The target was bacterial precorrin-4 C(11)-methyltransferase.

Target sequence: MKKIYLVGAGPGDPELLTLKAKRLLEEADLIVYAGSLIPEEMLRETKAQKVDSAKLSLPEIVDILAQGAEEGKLVVRLHSGDPSLYGAIAEEMEELAARGVACEVVPGVSSFLAGAAALGCELTYPEVSQTVILTRAAGRTPVPEKEDLERLASHQATMVLFLSASLIEKAVEKLLRGGYPPETPAACVYRVGWPEQKIIRTTLKRLALEVKEAGIKKQALIFVGKALSPPQKKRSKLYDPSFSHAHRRAKKRGAPAQ

Starting minibinder sequence: DRLDRYLRGLSPEEQRLVREAMEYARRYGKIYAAYRYLRELVREALREGKVRRKGLIKIFRAYLDAVKEYMEETGLRDEEEEERREREEQV

Modelled complex:
Amino acid sequence: MKKIYLVGAGPGDPELLTLKAKRLLEEADLIVYAGSLIPEEMLRETKAQKVDSAKLSLPEIVDILAQGAEEGKLVVRLHSGDPSLYGAIAEEMEELAARGVACEVVPGVSSFLAGAAALGCELTYPEVSQTVILTRAAGRTPVPEKEDLERLASHQATMVLFLSASLIEKAVEKLLRGGYPPETPAACVYRVGWPEQKIIRTTLKRLALEVKEAGIKKQALIFVGKALSPPQKKRSKLYDPSFSHAHRRAKKRGAPAQ
Amino acid sequence: DRLDRYLRGLSPEEQRLVREAMEYARRYGKIYAAYRYLRELVREALREGKVRRKGLIKIFRAYLDAVKEYMEETGLRDEEEEERREREEQV
Repeated sequence: MKKIYLVGAGPGDPELLTLKAKRLLEEADLIVYAGSLIPEEMLRETKAQKVDSAKLSLPEIVDILAQGAEEGKLVVRLHSGDPSLYGAIAEEMEELAARGVACEVVPGVSSFLAGAAALGCELTYPEVSQTVILTRAAGRTPVPEKEDLERLASHQATMVLFLSASLIEKAVEKLLRGGYPPETPAACVYRVGWPEQKIIRTTLKRLALEVKEAGIKKQALIFVGKALSPPQKKRSKLYDPSFSHAHRRAKKRGAPAQ
Repeated sequence: DRLDRYLRGLSPEEQRLVREAMEYARRYGKIYAAYRYLRELVREALREGKVRRKGLIKIFRAYLDAVKEYMEETGLRDEEEEERREREEQV
């Protein structure tokens, strides 16, 4: 069966390509990619034919991929971040399968992980949030009623919004109505891993204003939650003489014998 | 008639599948939905032995070429595809 690769490119930084992704890009005969989401530098050294899919319909994209596979080419369909998150790969895979073309998915570093690294924070912080909600605001594409931002906000968990920069005012309104305090830490990471990367760190109350004043309408992730700026624990408990036994108990279990 | 030039080289059954998908596209104005419908027709035809796996790419290509001409002539736009393109630009 003819095959193509659906490859995660990671965020904008080429050094965050997986080894497998890098090898496939180097060996490819044909790379089909979204030009606005893949840095030109990432593809500069490949010998492959490069096709920008930004102006192509899904059937046109699938036709190009399927034809390359039929011709025996090593074909890469390149997605930013990881293919499984808002990449629409299920539809591409179904259309390719209907044409007798199989797919192999190669994972990539999702932009939300690169965003967390750029913010220097843990998304799952003890006693603050053990949950990370990856979601989007409803726009022209609806979301299930139970996944409406107002309902999801009731958990006050760490939340990452994809595809929502252009909808920031409505998103913030729903998050506030859903129960996030107005002073909840919030951030916008624009084009993480790209030279144009921009970080806004603020509160949920001010987020919409600052995102709009920066002119950010796309290619940005929104982070919300106390874990972005966790409360600083007082060290007095760790240095309390009556507390020393509990501290040694945890270390003793995991400590090497020597 | 105009469809005929895109159907040359297809078997009679293959031509039937493309014609049916084109009629769906014209009726509902949903080009992407019509591809999904063609996919179902092809799956059924394969199961019944009426088409072969070797011919699948050319069936879908014939539909693609025909519908692109139809869209140019009528000015029809696929709202679902426009939304998908906008999504791809936003990340």

All structures and binding effects described here were predicted computationally rather than measured.

The first candidate carried the binder mutations R61Y/Q90S, and computed binding went down. Neither it nor the starting design could be placed reliably on the target, so no contact explained the drop. The starting design remained the template, the best design so far.

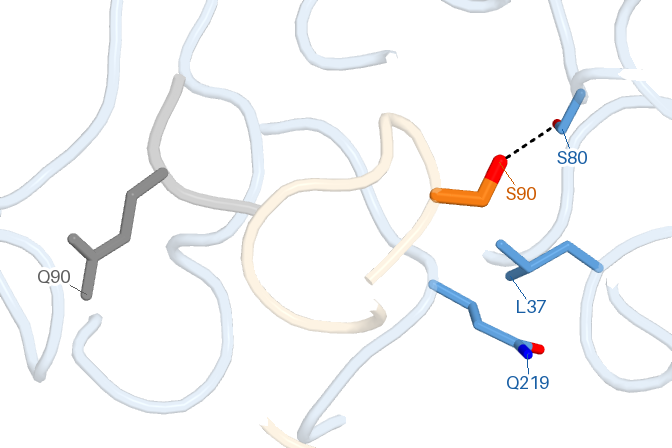
Q90S (old side chain gray, new orange) near target L37, S80 and Q219 (blue), with the old binder laid onto the new pose. Dashes in these pictures mark polar contacts in a single prediction; a bond that most other predictions lack is treated as absent in the text.

With D65Y/E81D, computed binding went up, and a credible pose emerged. In the binder's fifth helix, D81 lay against target S57 and hydrogen-bonded to the backbone of target L58, while Y65, in the fourth, only grazed target D63. The shorter acid may have suited that backbone, although neither mutation was tested alone. Both entered the template.

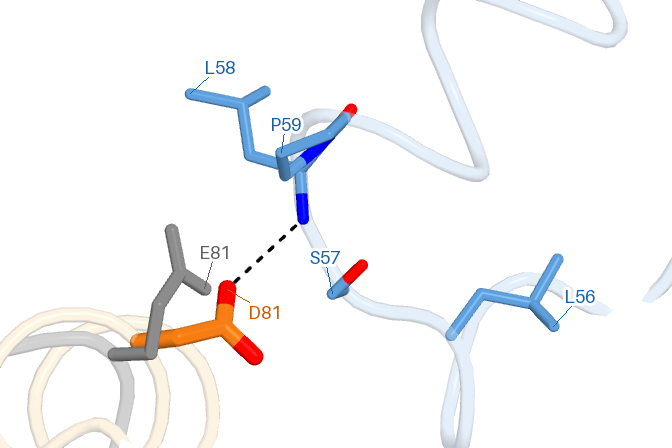
E81D beside target L56, S57, L58 and P59.

L64S/E83G sent computed binding sharply down, leaving no reliable pose. Binder L64 had rested against target P59, E60 and D63, whereas E83 had only brushed target R140 and T141. Losing the leucine's nonpolar surface was a plausible cause, but glycine could also have loosened the fifth helix.

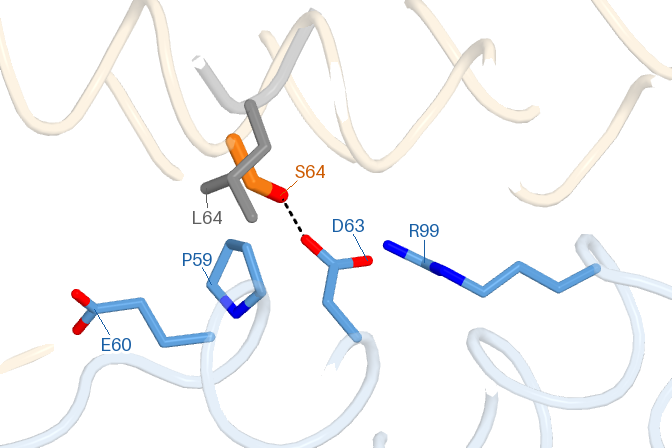
L64S with target P59, E60, D63 and R99.

Y32R/V91T raised computed binding and became the template. In the third helix, Y32 had contacted target L58 and P59 and hydrogen-bonded to target E91; arginine turned that bond into a salt bridge. At the binder's C-terminus, T91 kept valine's contact with target L163, added one with L37 and formed a backbone-to-backbone hydrogen bond with Q219.

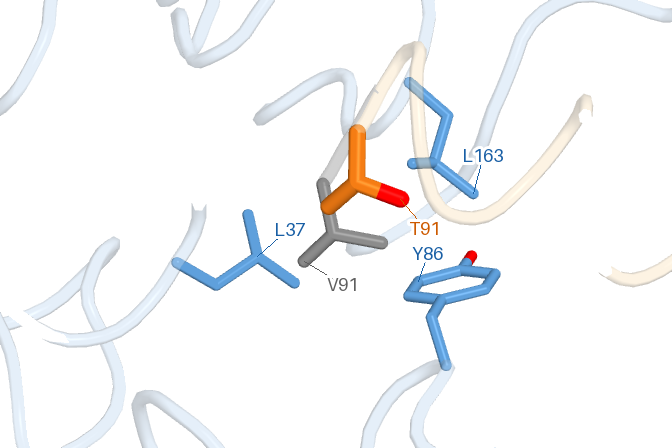
V91T among target L37, Y86 and L163.

Computed binding fell steeply with R53Q/R61K. Binder position 53 was marginal to the interface before and after. K61 retained arginine's salt bridge to target D63 and hydrogen bond to Q67, but no longer packed against Q67. Elsewhere, binder Y35 lost its hydrogen bond to target E95. These modest changes did not readily explain so large a fall.

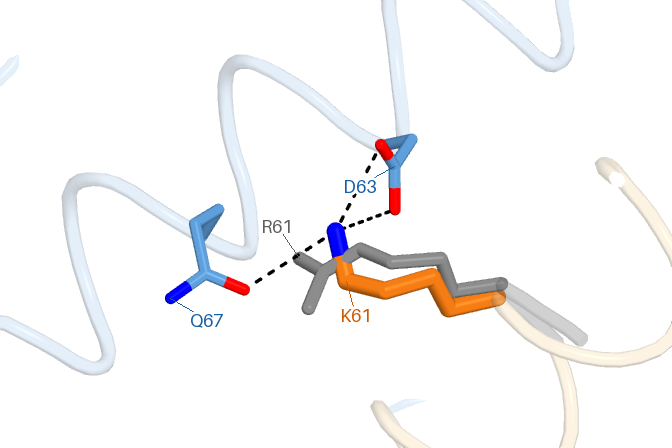
R61K facing target D63 and Q67.

The reversion T91V left computed binding essentially unchanged, and the template kept threonine. Valine made the same contacts with target L37 and L163 and the same backbone bond to Q219. The hydroxyl therefore seemed dispensable, pointing to Y32R as the source of the earlier gain.

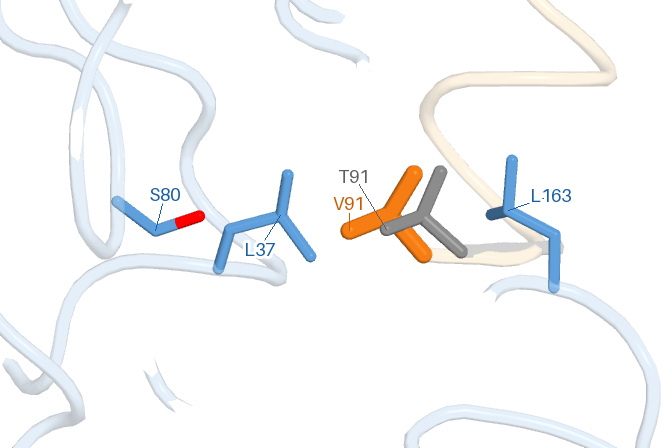
T91V near target L37, S80 and L163.

For R61L/D81A, computed binding went far down and the pose became uncertain. Leucine could not reproduce the polar bonds from binder R61 to target D63 and Q67, nor could alanine replace the bond from D81 to the target's L58 backbone. Either loss, or both, could have been responsible.

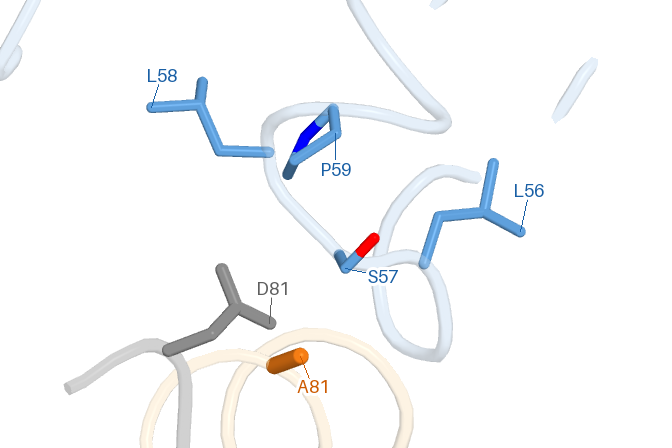
D81A, laid onto the template's pose, beside target L56, S57, L58 and P59.

R39Q alone produced a large drop in computed binding. From the third helix, R39 had formed salt bridges with target E94 and E95 and leaned on A98. The shorter, neutral glutamine scarcely reached E95, and binder F60 also lost contact with A98. This acidic patch appeared to need a long, positively charged partner.

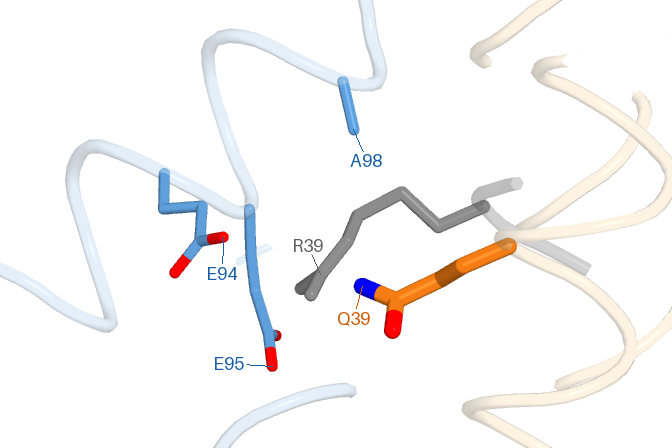
R39Q opposite target E94, E95 and A98.

L64A/E83R also took computed binding a long way down, with no dependable pose. Alanine offered little of the leucine surface that had covered target P59, E60 and D63. Binder E83 had been paired with target R140 in this template, so arginine there could have replaced attraction with repulsion. The two effects could not be separated.

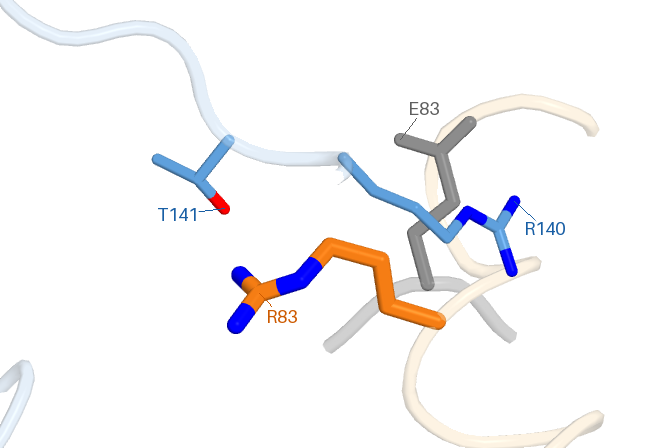
E83R, laid onto the template's pose, near target R140 and T141.

After R85E, computed binding dropped heavily and the binder could no longer be placed with confidence. R85, in the fifth helix, had only skimmed the target loop from A54 to S57, so its direct contacts did not account for this. Reversing its charge may have disturbed an already acid-rich helix or its approach to the target.

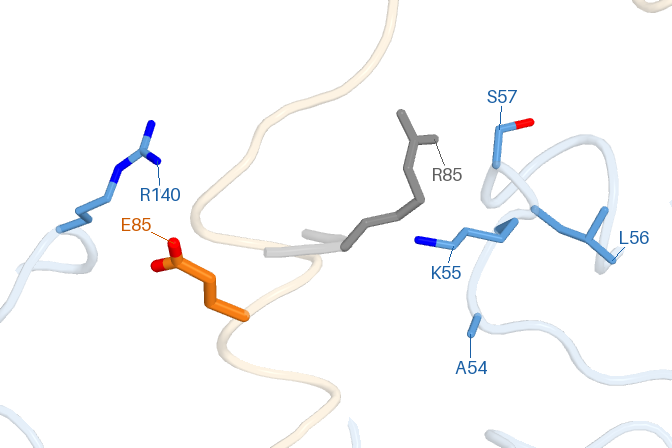
R85E, laid onto the template's pose, with target A54 to S57 and R140.

Y35P/T91N lowered computed binding substantially. Binder Y35 had packed against target P59 and E95 and hydrogen-bonded to E95 and R99. Proline made no lasting contact and may have distorted the third helix, where R32 lost its salt bridge to target E91. N91 exchanged threonine's contacts for hydrogen bonding to the backbone of target L85 and Y86.

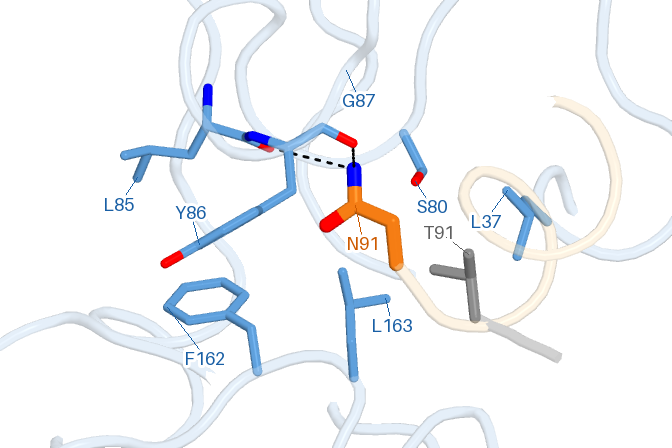
T91N with target L37, L85, Y86 and L163 among its neighbors.

Computed binding held roughly level with Y35L/E83T, which was not adopted. Binder L35 still lay against target P59 and E95 without tyrosine's hydrogen bonds, and T83 gave up the salt bridge to target R140. Neither polar interaction seemed essential. That cast more suspicion on the loss of L64 in the two earlier candidates that had also mutated E83.

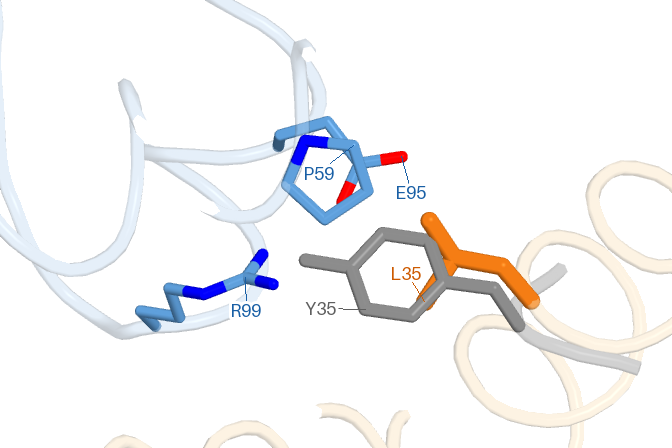
Y35L beside target P59, E95 and R99.

With F60Y/R84H, computed binding went down. Binder Y60 sat against target A98 and R99, as phenylalanine had. H84 stayed on target L58, but traded arginine's hydrogen bond to the L56 backbone for one to E92. Binder T91 also slipped off target L37 and L163. New contacts, including a salt bridge from binder E88 to target R77, apparently did not compensate.

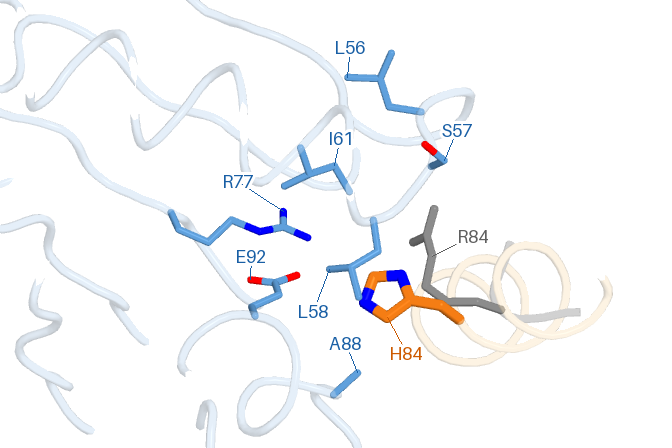
R84H with target L56, L58, R77 and E92 among the surrounding residues.

R84N by itself drove computed binding far down and shifted the pose. Asparagine made only glancing contact with target A54 and L56, losing both the L56 backbone bond and the packing on L58. Binder D81 also came away from target S57. Since histidine had missed the same backbone bond, arginine's reach probably helped seat the fifth helix on this loop.

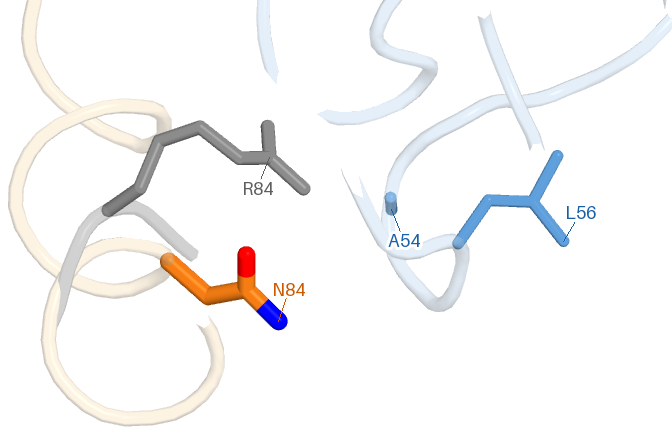
R84N near target A54 and L56, with the old binder laid onto the new pose.

Y63L sent computed binding sharply up and was carried into the template. Neither residue at this fourth-helix position touched the target consistently. Binder Y35 even lost its hydrogen bonds to target E95 and R99, and binder E80 moved close to the like-charged target E91. The contacts thus did not explain the gain; leucine may have improved packing within the binder.

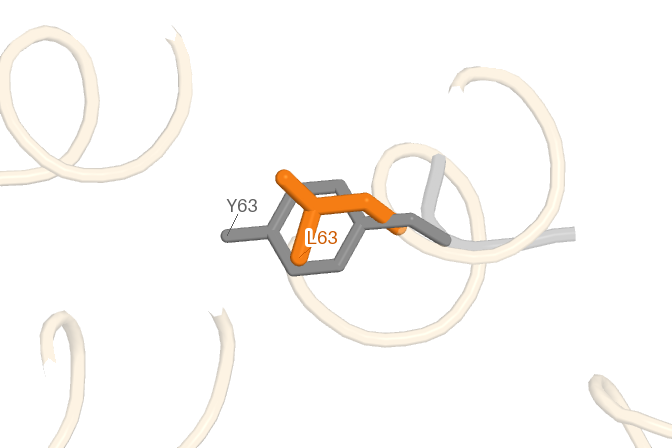
Y63L, with no target residue close enough to be drawn.

R36N/R61N cut computed binding severely. Binder R36 had only brushed target E91, and asparagine lost even that. N61 scarcely met target D63 and Q67, giving up arginine's salt bridge and hydrogen bond. Position 61 was the likelier cause, though it was never mutated alone and each mutation removed a positive charge near target acids.

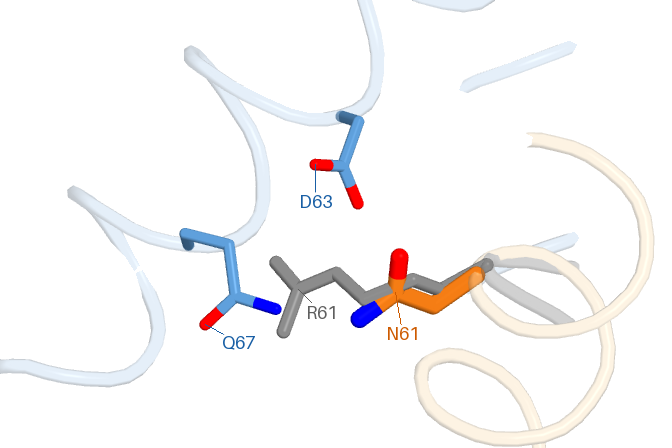
R61N opposite target D63 and Q67.

E89Y/Q90E made little difference to computed binding, and the template stood. Binder E89 had grazed target K218, whereas tyrosine settled against target S36. Position 90 stayed loosely associated with target L163 and Q219. The new aromatic contact brought no evident benefit in this pairing.

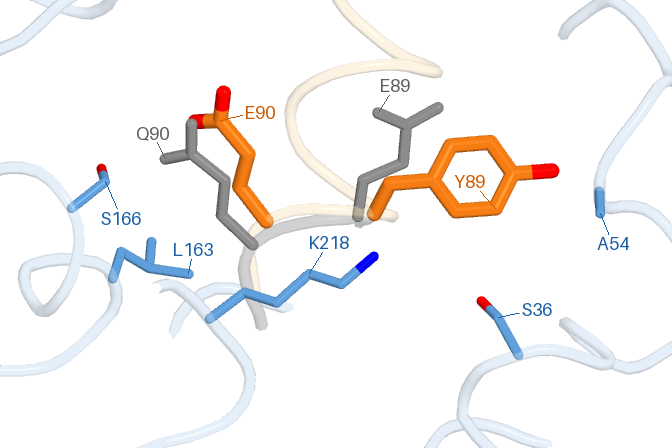
E89Y/Q90E near target S36, A54, L163, S166 and K218.

The best design overall was the Y63L candidate, which carried Y32R/Y63L/D65Y/E81D/V91T. Its computed binding was far above that of the start, and its interface was predicted with confidence.

Final minibinder sequence: DRLDRYLRGLSPEEQRLVREAMEYARRYGKIRAAYRYLRELVREALREGKVRRKGLIKIFRALLYAVKEYMEETGLRDEEDEERREREEQT

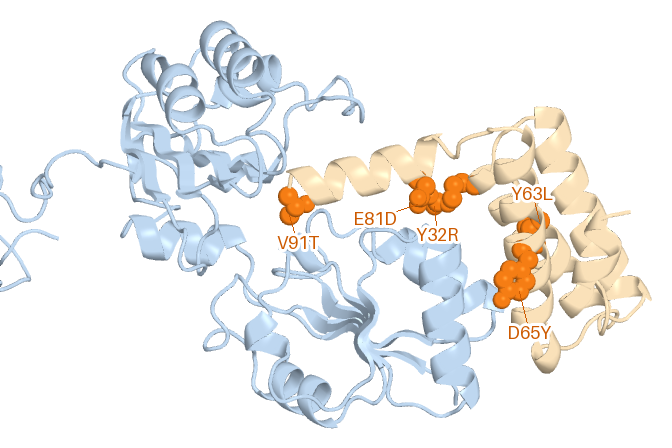
The final complex, with the target pale blue, the binder pale orange and the side chains that differ from the start as orange spheres.

The predictions favored long, basic binder side chains facing the target's acidic helices: R32 at E91, R39 at E94 and E95, and R61 at D63. Binder K68 also paired with target E60 but went untested. Nonpolar contact came from binder L64 on target P59, E60 and D63, F60 on target A98 and R99, and tyrosine or leucine at 35 on target P59. The backbone of the target's L56 to L58 stretch was held by binder D81 and R84, a short acid and a long base. Either threonine or valine served at the C-terminus against target L37, and away from the interface leucine was strongly preferred to tyrosine at binder position 63.

The clearest things to avoid, according to the predictions, were shorter, neutral replacements for binder R39 or R84 and charge reversal at R85. Replacing R61, shrinking L64, removing the D81 carboxylate and putting proline at 35 also accompanied lower computed binding, but only in paired mutations, so those cautions were less certain.